Designing a minibinder against a PIN family toxin from Burkholderiales

The target is the PIN family toxin component of a Burkholderiales toxin-antitoxin system, or possibly one domain of that protein. The site of interest combines helical target residues (N8, V9, I11, S12, W16, V19, P20, Q22, H52, L53, R56, A129, Q130 and L134) with loop residues (G17, G18, R50 and K128).

Target sequence: MRLVLDTNVVISALVWGGVPYQLLQAAAAGTVDLYTSPVLLDELRGVLARPHLAQRLMGQQRSVEQAVEFYAKLCRSVEPLHTPRTVPNDPDDDHVVATAIEAQAHLIVSGDKHLLQLKDSISIPVLKAQDALLRIGGGDQDRDLSP

Starting binder: NEEKERLKKEIIALKMQIAHEKYVLRELEEDLREAKSEMDIEDTKMFMKNAEDEKEDAKEMLEEAKKKLQ

In silico complex, binder last:
């Protein structure tokens, strides 16, 4: 199953953990495939560099670059040929959609109402992180992944 | 029976998520008290809203899962 995470989901995972981080753990375990793009990684880096977020990463003994590299290593990178204007007034959300289209993603994971309202404009479902995690856990493979 | 086992795992995960979001909210309340710039205040409030929403969603899903297990 191929996923694209919006930038705030990734920030929550890296800084706070919880359900968003469990999606990263699923990728590390090979249960899902995460996709990103150079533009999304640049956006992530720029937001994580804000002082309050960078300070929380320093409390984890990580730099902003180390956090971005950790996420990038969990992902496959794609580069969309173009970024159509899909989300009005939010070009960062357009990059998420363009990445998902290029990766042929099965899901976009976001809590952003603008992305959640796009279901008729794109064929890729948009789910909140908890709903995505449940779909992975109820997945199409009936195997015990935990002893 | 596999559905019941799936529901039991879901209930455990939802309880853990609720506890986690409560922890995150306590940490963010401290960050909000210490925030000095408008950008830091706005970011903190956004993450608090996200954690509150995730907590409430998890509570609703927990109640639905408990009903299905009965």
């Amino acid at each position: 199953m191929r996923l694209v995470l919006d930038t705030n989901v990734v920030i929550s995972a890296l800084v706070w953990g919880g359900v968003p981080y469990q999606l990263l753990q699923a990728a590390a375990a090979g249960t899902v495939d995460l996709y990103t793009s150079p533009v999304l990684l640049d956006e992530l880096r720029g937001v994580l560099a804000r002082p309050h977020l960078a300070q929380r990463l320093m409390g984890q003994q990580r730099s902003v670059e180390q956090a971005v590299e950790f996420y990038a290593k969990l992902c496959r990178s794609v580069e969309p040929l173009h970024t159509p204007r899909t989300v009005p007034n939010d070009p960062d959300d357009d990059h998420v959609v363009a990445t998902a289209i290029e990766a042929q993603a099965h899901l976009i994971v976001s809590g952003d109402k603008h992305l959640l309202q796009l279901k008729d404009s794109i064929s890729i479902p948009v789910l909140k992180a908890q709903d995505a995690l449940l779909r992975i856990g109820g997945g199409d493979q009936d195997r015990d992944l935990s002893p | 029976n596999e559905e019941k086992e799936r529901l039991k795992k879901e209930i455990i995960a939802l309880k853990m998520q609720i506890a986690h979001e409560k922890y995150v909210l306590r940490e963010l309340e401290e960050d909000l008290r210490e925030a000095k710039s408008e950008m830091d205040i706005e970011d903190t409030k956004m993450f608090m809203k996200n954690a509150e929403d995730e907590k409430e969603d998890a509570k609703e899903m927990l109640e639905e899962a408990k009903k299905k297990l009965q």

The binder has 70 residues, arranged as two helices joined by a loop. Every structure here is a model, and every effect on binding is predicted by evaluating those models, not measured. Each round makes its replacements on the best design so far, which I call the baseline. The starting binder is the first baseline, and it has no reliable docked position.

Round 1 makes D31F in helix 1 and F47Y in helix 2, and predicted affinity falls relative to the baseline. One replacement trades an acid for an aromatic ring, and the other adds a hydroxyl to an existing ring. Neither design docks convincingly, so contacts cannot explain the drop, and both replacements are discarded.

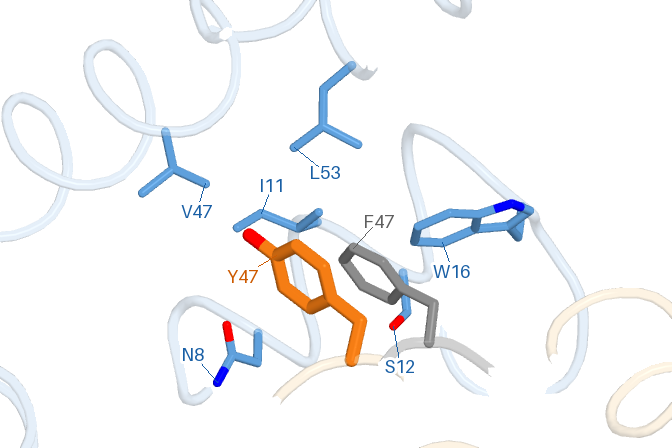
F47Y near target N8, I11, S12, W16 and L53, with the old side chain in gray, the new one in orange and target residues in blue. The close-ups each come from a single predicted structure, whose polar contacts are dashed; only those that persist from model to model count as bonds in the text.

Round 2 pairs E27Q in helix 1 with D43K in helix 2, and the predicted direction for binding is downward. The binder loses two negative charges and gains a positive one, which could be unwelcome at a site bearing target R50 and R56. That is only a guess while the placement is uncertain. The baseline stands.

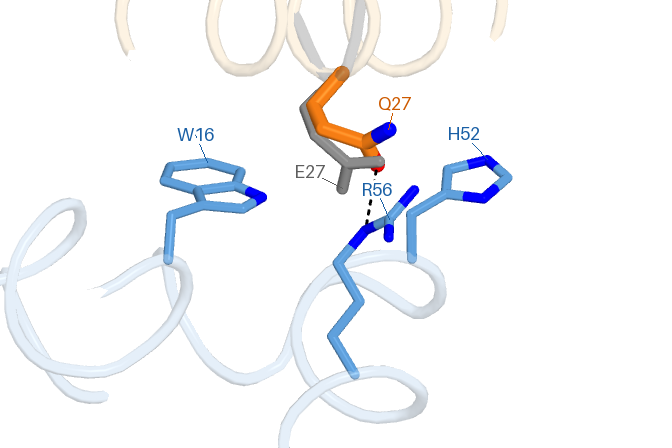
E27Q near target W16, H52 and R56, with the old binder overlaid on the new pose.

Round 3 tries F47L and M61Y, both in helix 2, and the variant is predicted to underperform the baseline. An aromatic ring disappears from one position and appears at another, but there is still no trustworthy interface to interpret. Neither is kept.

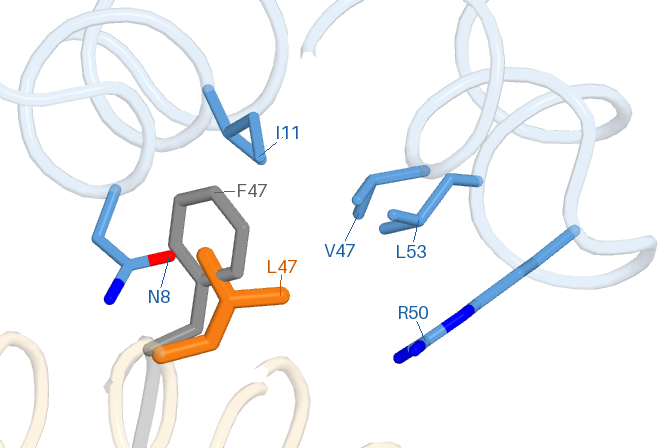
F47L near target N8, I11, R50 and L53, with the old binder overlaid on the new pose.

In round 4, with E10F and E27Y in helix 1 and D57E in helix 2, recognition of the target is expected to deteriorate. Two acids become aromatic and a third gets longer. The binder again fails to settle anywhere, so the cause is unclear and the starting design remains the baseline.

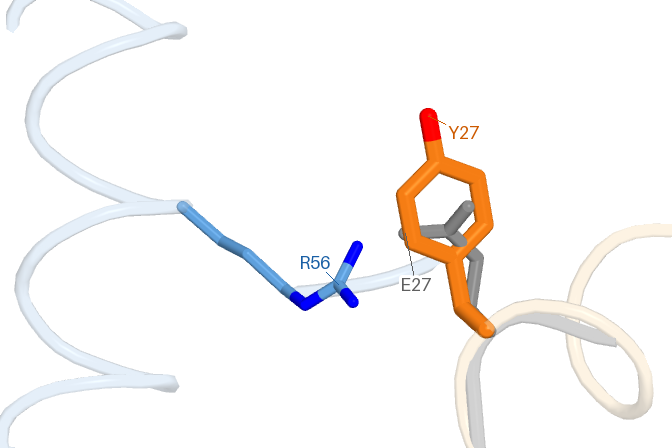
E27Y near target R56, with the old binder overlaid on the new pose.

Round 5 brings L28M in helix 1 and M39Q in helix 2, and the modelled complex is likely tighter than the baseline's. There is now a credible pose, with binder M28 resting against target W16 and binder Q39 against target R50. Flexible methionine can mold itself to a tryptophan ring, and a neutral amide is a reasonable neighbor for arginine. Either or both could be responsible, and both go into the new baseline.

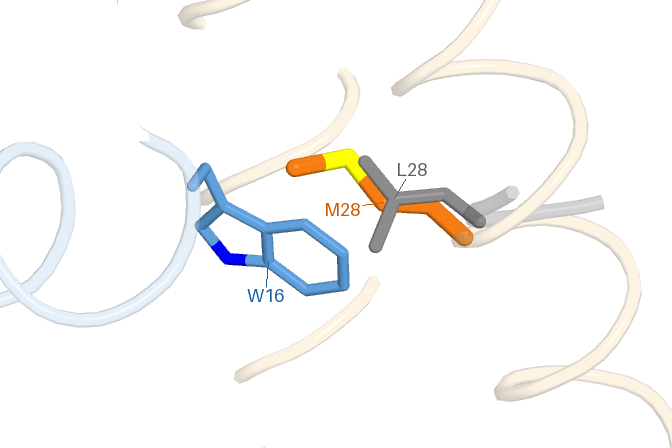
L28M beside target W16.

Round 6 makes E3Y near the start of helix 1, and predicted affinity stays about level. Binder E3 has no lasting contact, whereas the tyrosine reaches target L145, and binder F47 picks up target W16. L145 lies near the end of the target chain, outside the main site, and touching it seems to be worth little. The replacement is not kept.

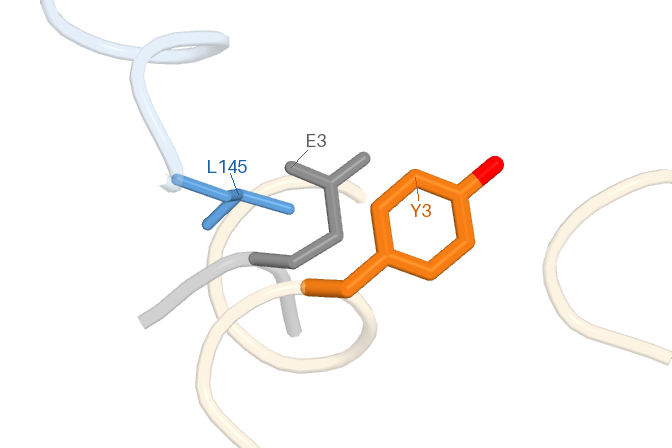
E3Y beside target L145.

Round 7 tests H20Y in helix 1, and predicted binding moves downward. Binder H20 hydrogen bonds to the backbone of target W16 and G18 and lies against G17 and G18. With tyrosine there, the pose becomes unreliable. Glycines leave the backbone open to close approach, and I infer that the compact imidazole fits this spot in a way the longer phenol cannot. H20 stays.

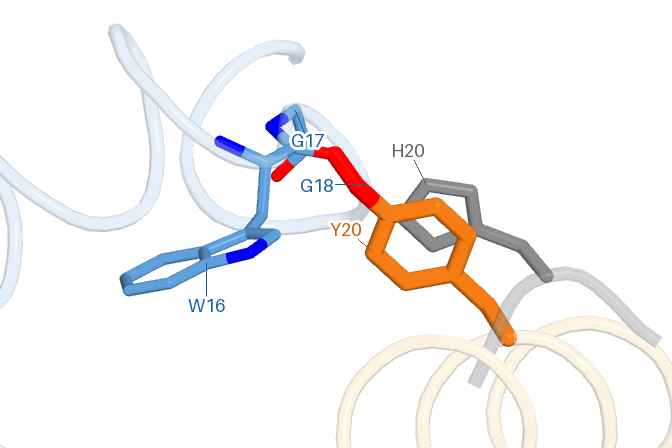
H20Y beside target W16, G17 and G18.

Round 8 makes E21Y in helix 1, and the variant is predicted to outperform the baseline by a wide margin. Binder E21 has no stable partner, but Y21 lies across target G18 and V19 and hydrogen bonds to the V19 backbone. Elsewhere, binder F47 gains contact with target W16, while binder Q17 lets go of V19. Tyrosine probably suits this patch because it can cover a nonpolar surface and satisfy a backbone group at once. This variant becomes the baseline.

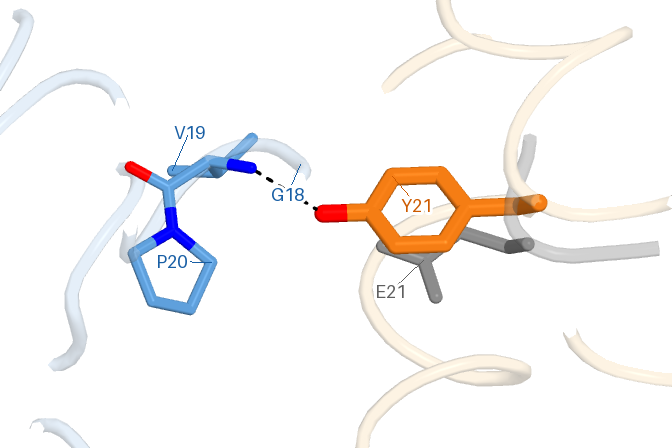
E21Y beside target G18, V19 and P20.

In round 9, with M28L in helix 1 and Q39Y in helix 2, recognition is expected to deteriorate sharply. Binder M28 on target W16 and binder Q39 on target R50 give way to a model with no dependable pose. Leucine at 28 also appears in all the early undocked designs, which hints that methionine matters, but the bulky tyrosine at 39 could just as well be at fault. Both are dropped.

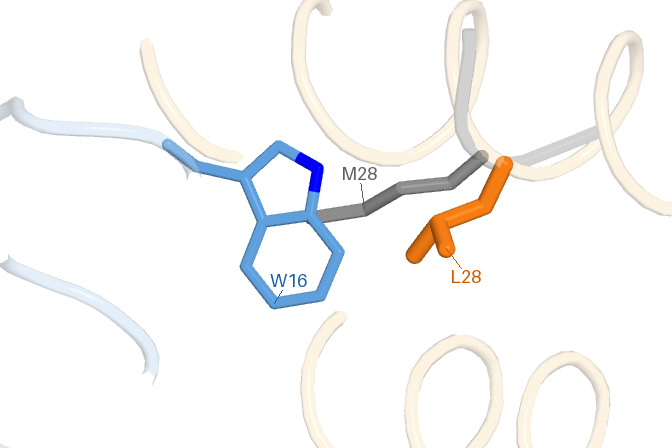
M28L beside target W16.

Round 10 makes D31E in helix 1, and the modelled complex is likely about as tight as the baseline's. Either acid forms a salt bridge with target R56. The longer glutamate also leans on target W16 and R56, while a backbone hydrogen bond between binder E27 and R56 is lost. Length appears to matter little when the charge is preserved, and D31 stays.

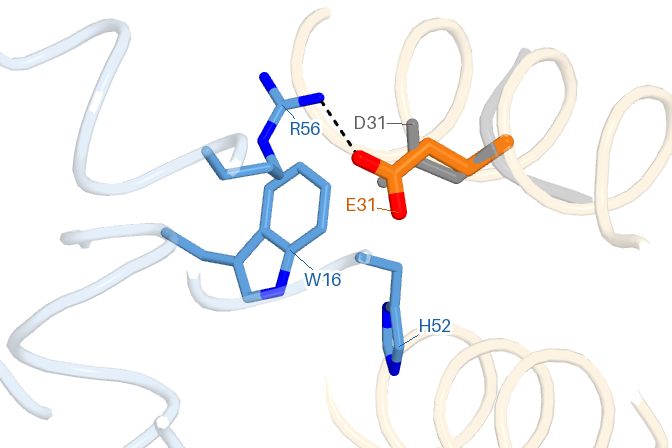
D31E near target W16, H52 and R56.

Round 11 tries E27Y alone in helix 1, and predicted affinity falls steeply. Binder E27 has both a salt bridge and a backbone hydrogen bond with target R56. Tyrosine retains the hydrogen bond and lies against the arginine, and binder F47 gains target N8, but the salt bridge is gone. The likely lesson is that R56 needs an opposite charge here and extra packing is a poor substitute. E27 is retained.

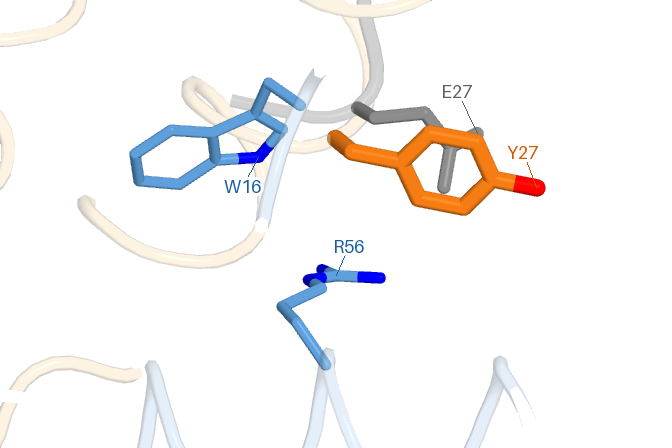
E27Y near target W16 and R56.

Round 12 combines E10A in helix 1 with M46H and K66Q in helix 2, and the predicted trend in binding is downward. Binder positions 10 and 66 have no persistent target contact before or after. H46 touches target N8 as methionine does, and adds a hydrogen bond to it. The contacts do not explain the loss, and all three are set aside.

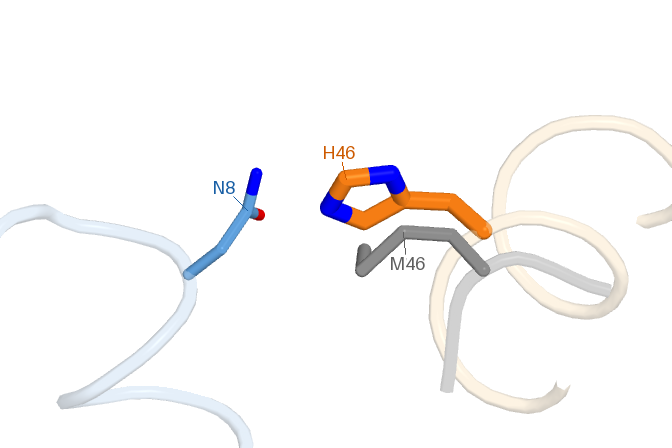
M46H beside target N8.

Round 13 makes E27M in helix 1 and Q39N in helix 2, and the variant is predicted to bind less well than the baseline. Binder M27 keeps the backbone hydrogen bond and rests on target R56, but cannot form a salt bridge. The shorter N39 still touches target R50, while binder D43 loses its hydrogen bond and packing with target H52. The result fits a need for acid at 27, though the disturbance around H52 may contribute. Neither is kept.

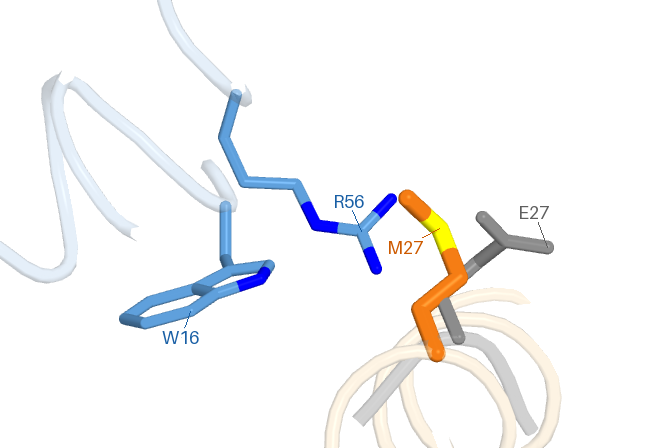
E27M near target W16 and R56.

In round 14, with D53S and E54Y in helix 2, recognition is expected to improve. Binder E54 only grazes target V19 and A129, whereas Y54 settles onto V19, P20 and A129. Binder S53 just brushes target K128, where D53 has no regular contact, and binder H20 gives up its hydrogen bond to target G18. A ring on that nonpolar patch is the more plausible source of the gain, but it is not tested alone. Both join the baseline.

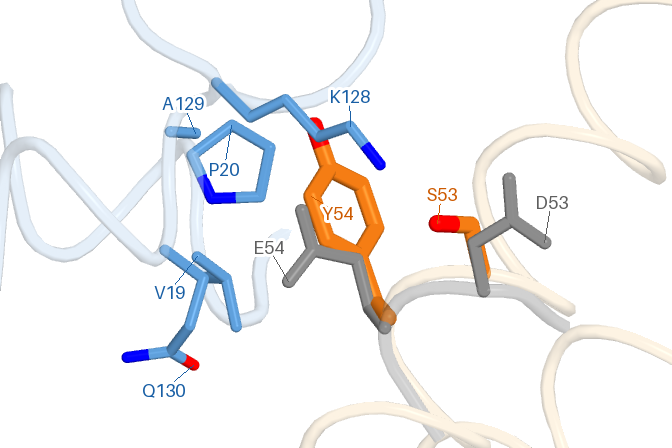
E54Y and D53S near target V19, P20, K128, A129 and Q130.

Round 15 makes Q39K in helix 2, and the modelled complex is likely looser than the baseline's. Neutral binder Q39 lies against target R50, while lysine brings a positive charge close to that arginine. Repulsion is the natural reading, and Q39 stays.

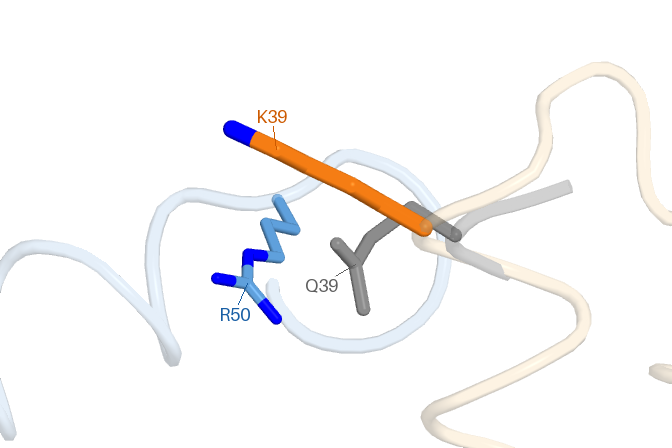
Q39K beside target R50.

Round 16 makes L14Y in helix 1 with D40E and N50M in helix 2, and predicted affinity rises. Binder position 14 stays clear of the target. E40 still rests on target H52 but lacks the hydrogen bond that D40 makes. M50 reaches target N8 and V9, where the shorter, polar asparagine has no firm contact. Binder F47 also gains target N8 and S12, binder D57 forms a salt bridge with target K128, and the backbone hydrogen bond between E27 and R56 goes. Broader packing along helix 2 may explain the gain, though no single replacement can claim it. All three are carried forward.

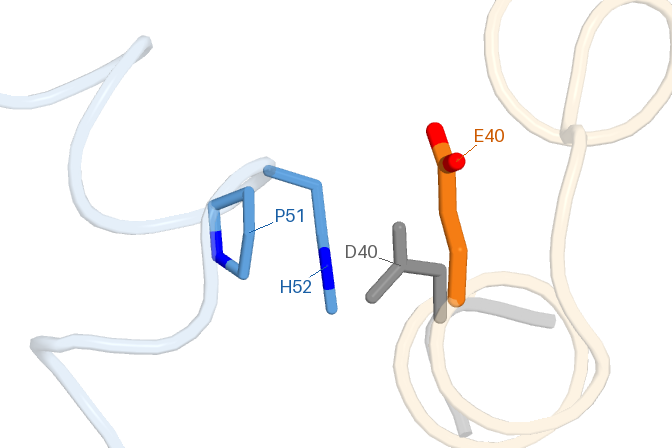
D40E beside target P51 and H52.

Round 17 combines E3Y in helix 1, S37A in the loop and M46H in helix 2, and predicted binding shows no clear movement either way. Binder Y3 again reaches target L145, and H46 again adds a hydrogen bond to target N8. Position 37 has no steady contact as serine or alanine, and binder F47 loses target S12. The added contacts seem to bring no net benefit, so the baseline holds.

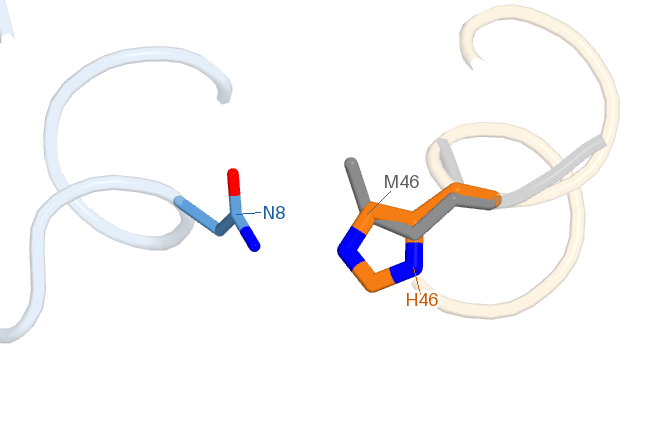
M46H beside target N8.

The best design overall is the one from round 16, which carries L14Y, E21Y, L28M, M39Q, D40E, N50M, D53S and E54Y. It is predicted to bind far better than the starting design, and its interface is modelled with confidence.

Final binder: NEEKERLKKEIIAYKMQIAHYKYVLREMEEDLREAKSEQEIEDTKMFMKMAESYKEDAKEMLEEAKKKLQ

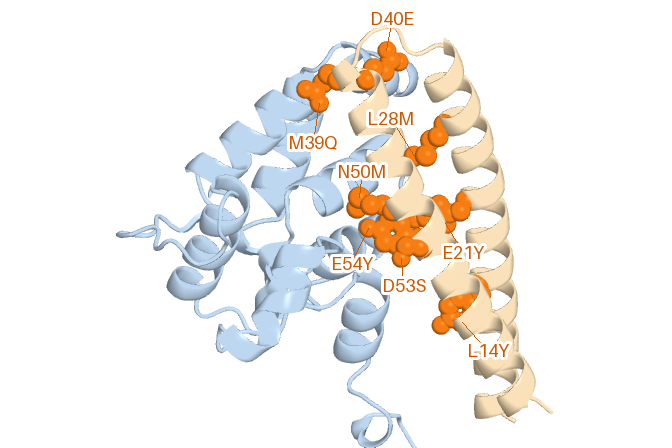
The whole final complex, with the target in pale blue, the binder in pale orange and the side chains that differ from the start as orange spheres.

The predictions favor a binder that surrounds target W16 with nonpolar side chains, here V24, M28 and F47, with F47 also covering target N8, I11, S12 and L53. They favor histidine at binder position 20, bonded to the W16 backbone, and tyrosines at 21 and 54 over the target patch formed by G18, V19, P20 and A129. Methionines extend the modelled interface, with binder M46 on target N8, M50 on N8 and V9, and M61 on Q130 and L134. The clearest single gain is Y21, while the support for M28, M50 and Y54 comes from combined replacements.

Around that core, the predictions favor acids facing the target's positive charges. Binder E27 and D31 pair with R56, with glutamate also tolerated at 31. Binder D43 pairs with R50 and hydrogen bonds to H52, binder E40 rests on H52, and binder D57 pairs with K128. Neutral glutamine suits position 39 beside R50. The things to avoid, on these predictions, are lysine at 39, tyrosine at 20 and giving up the charge at 27, and there is little to gain from reaching for target L145 or adding a hydrogen bond to N8.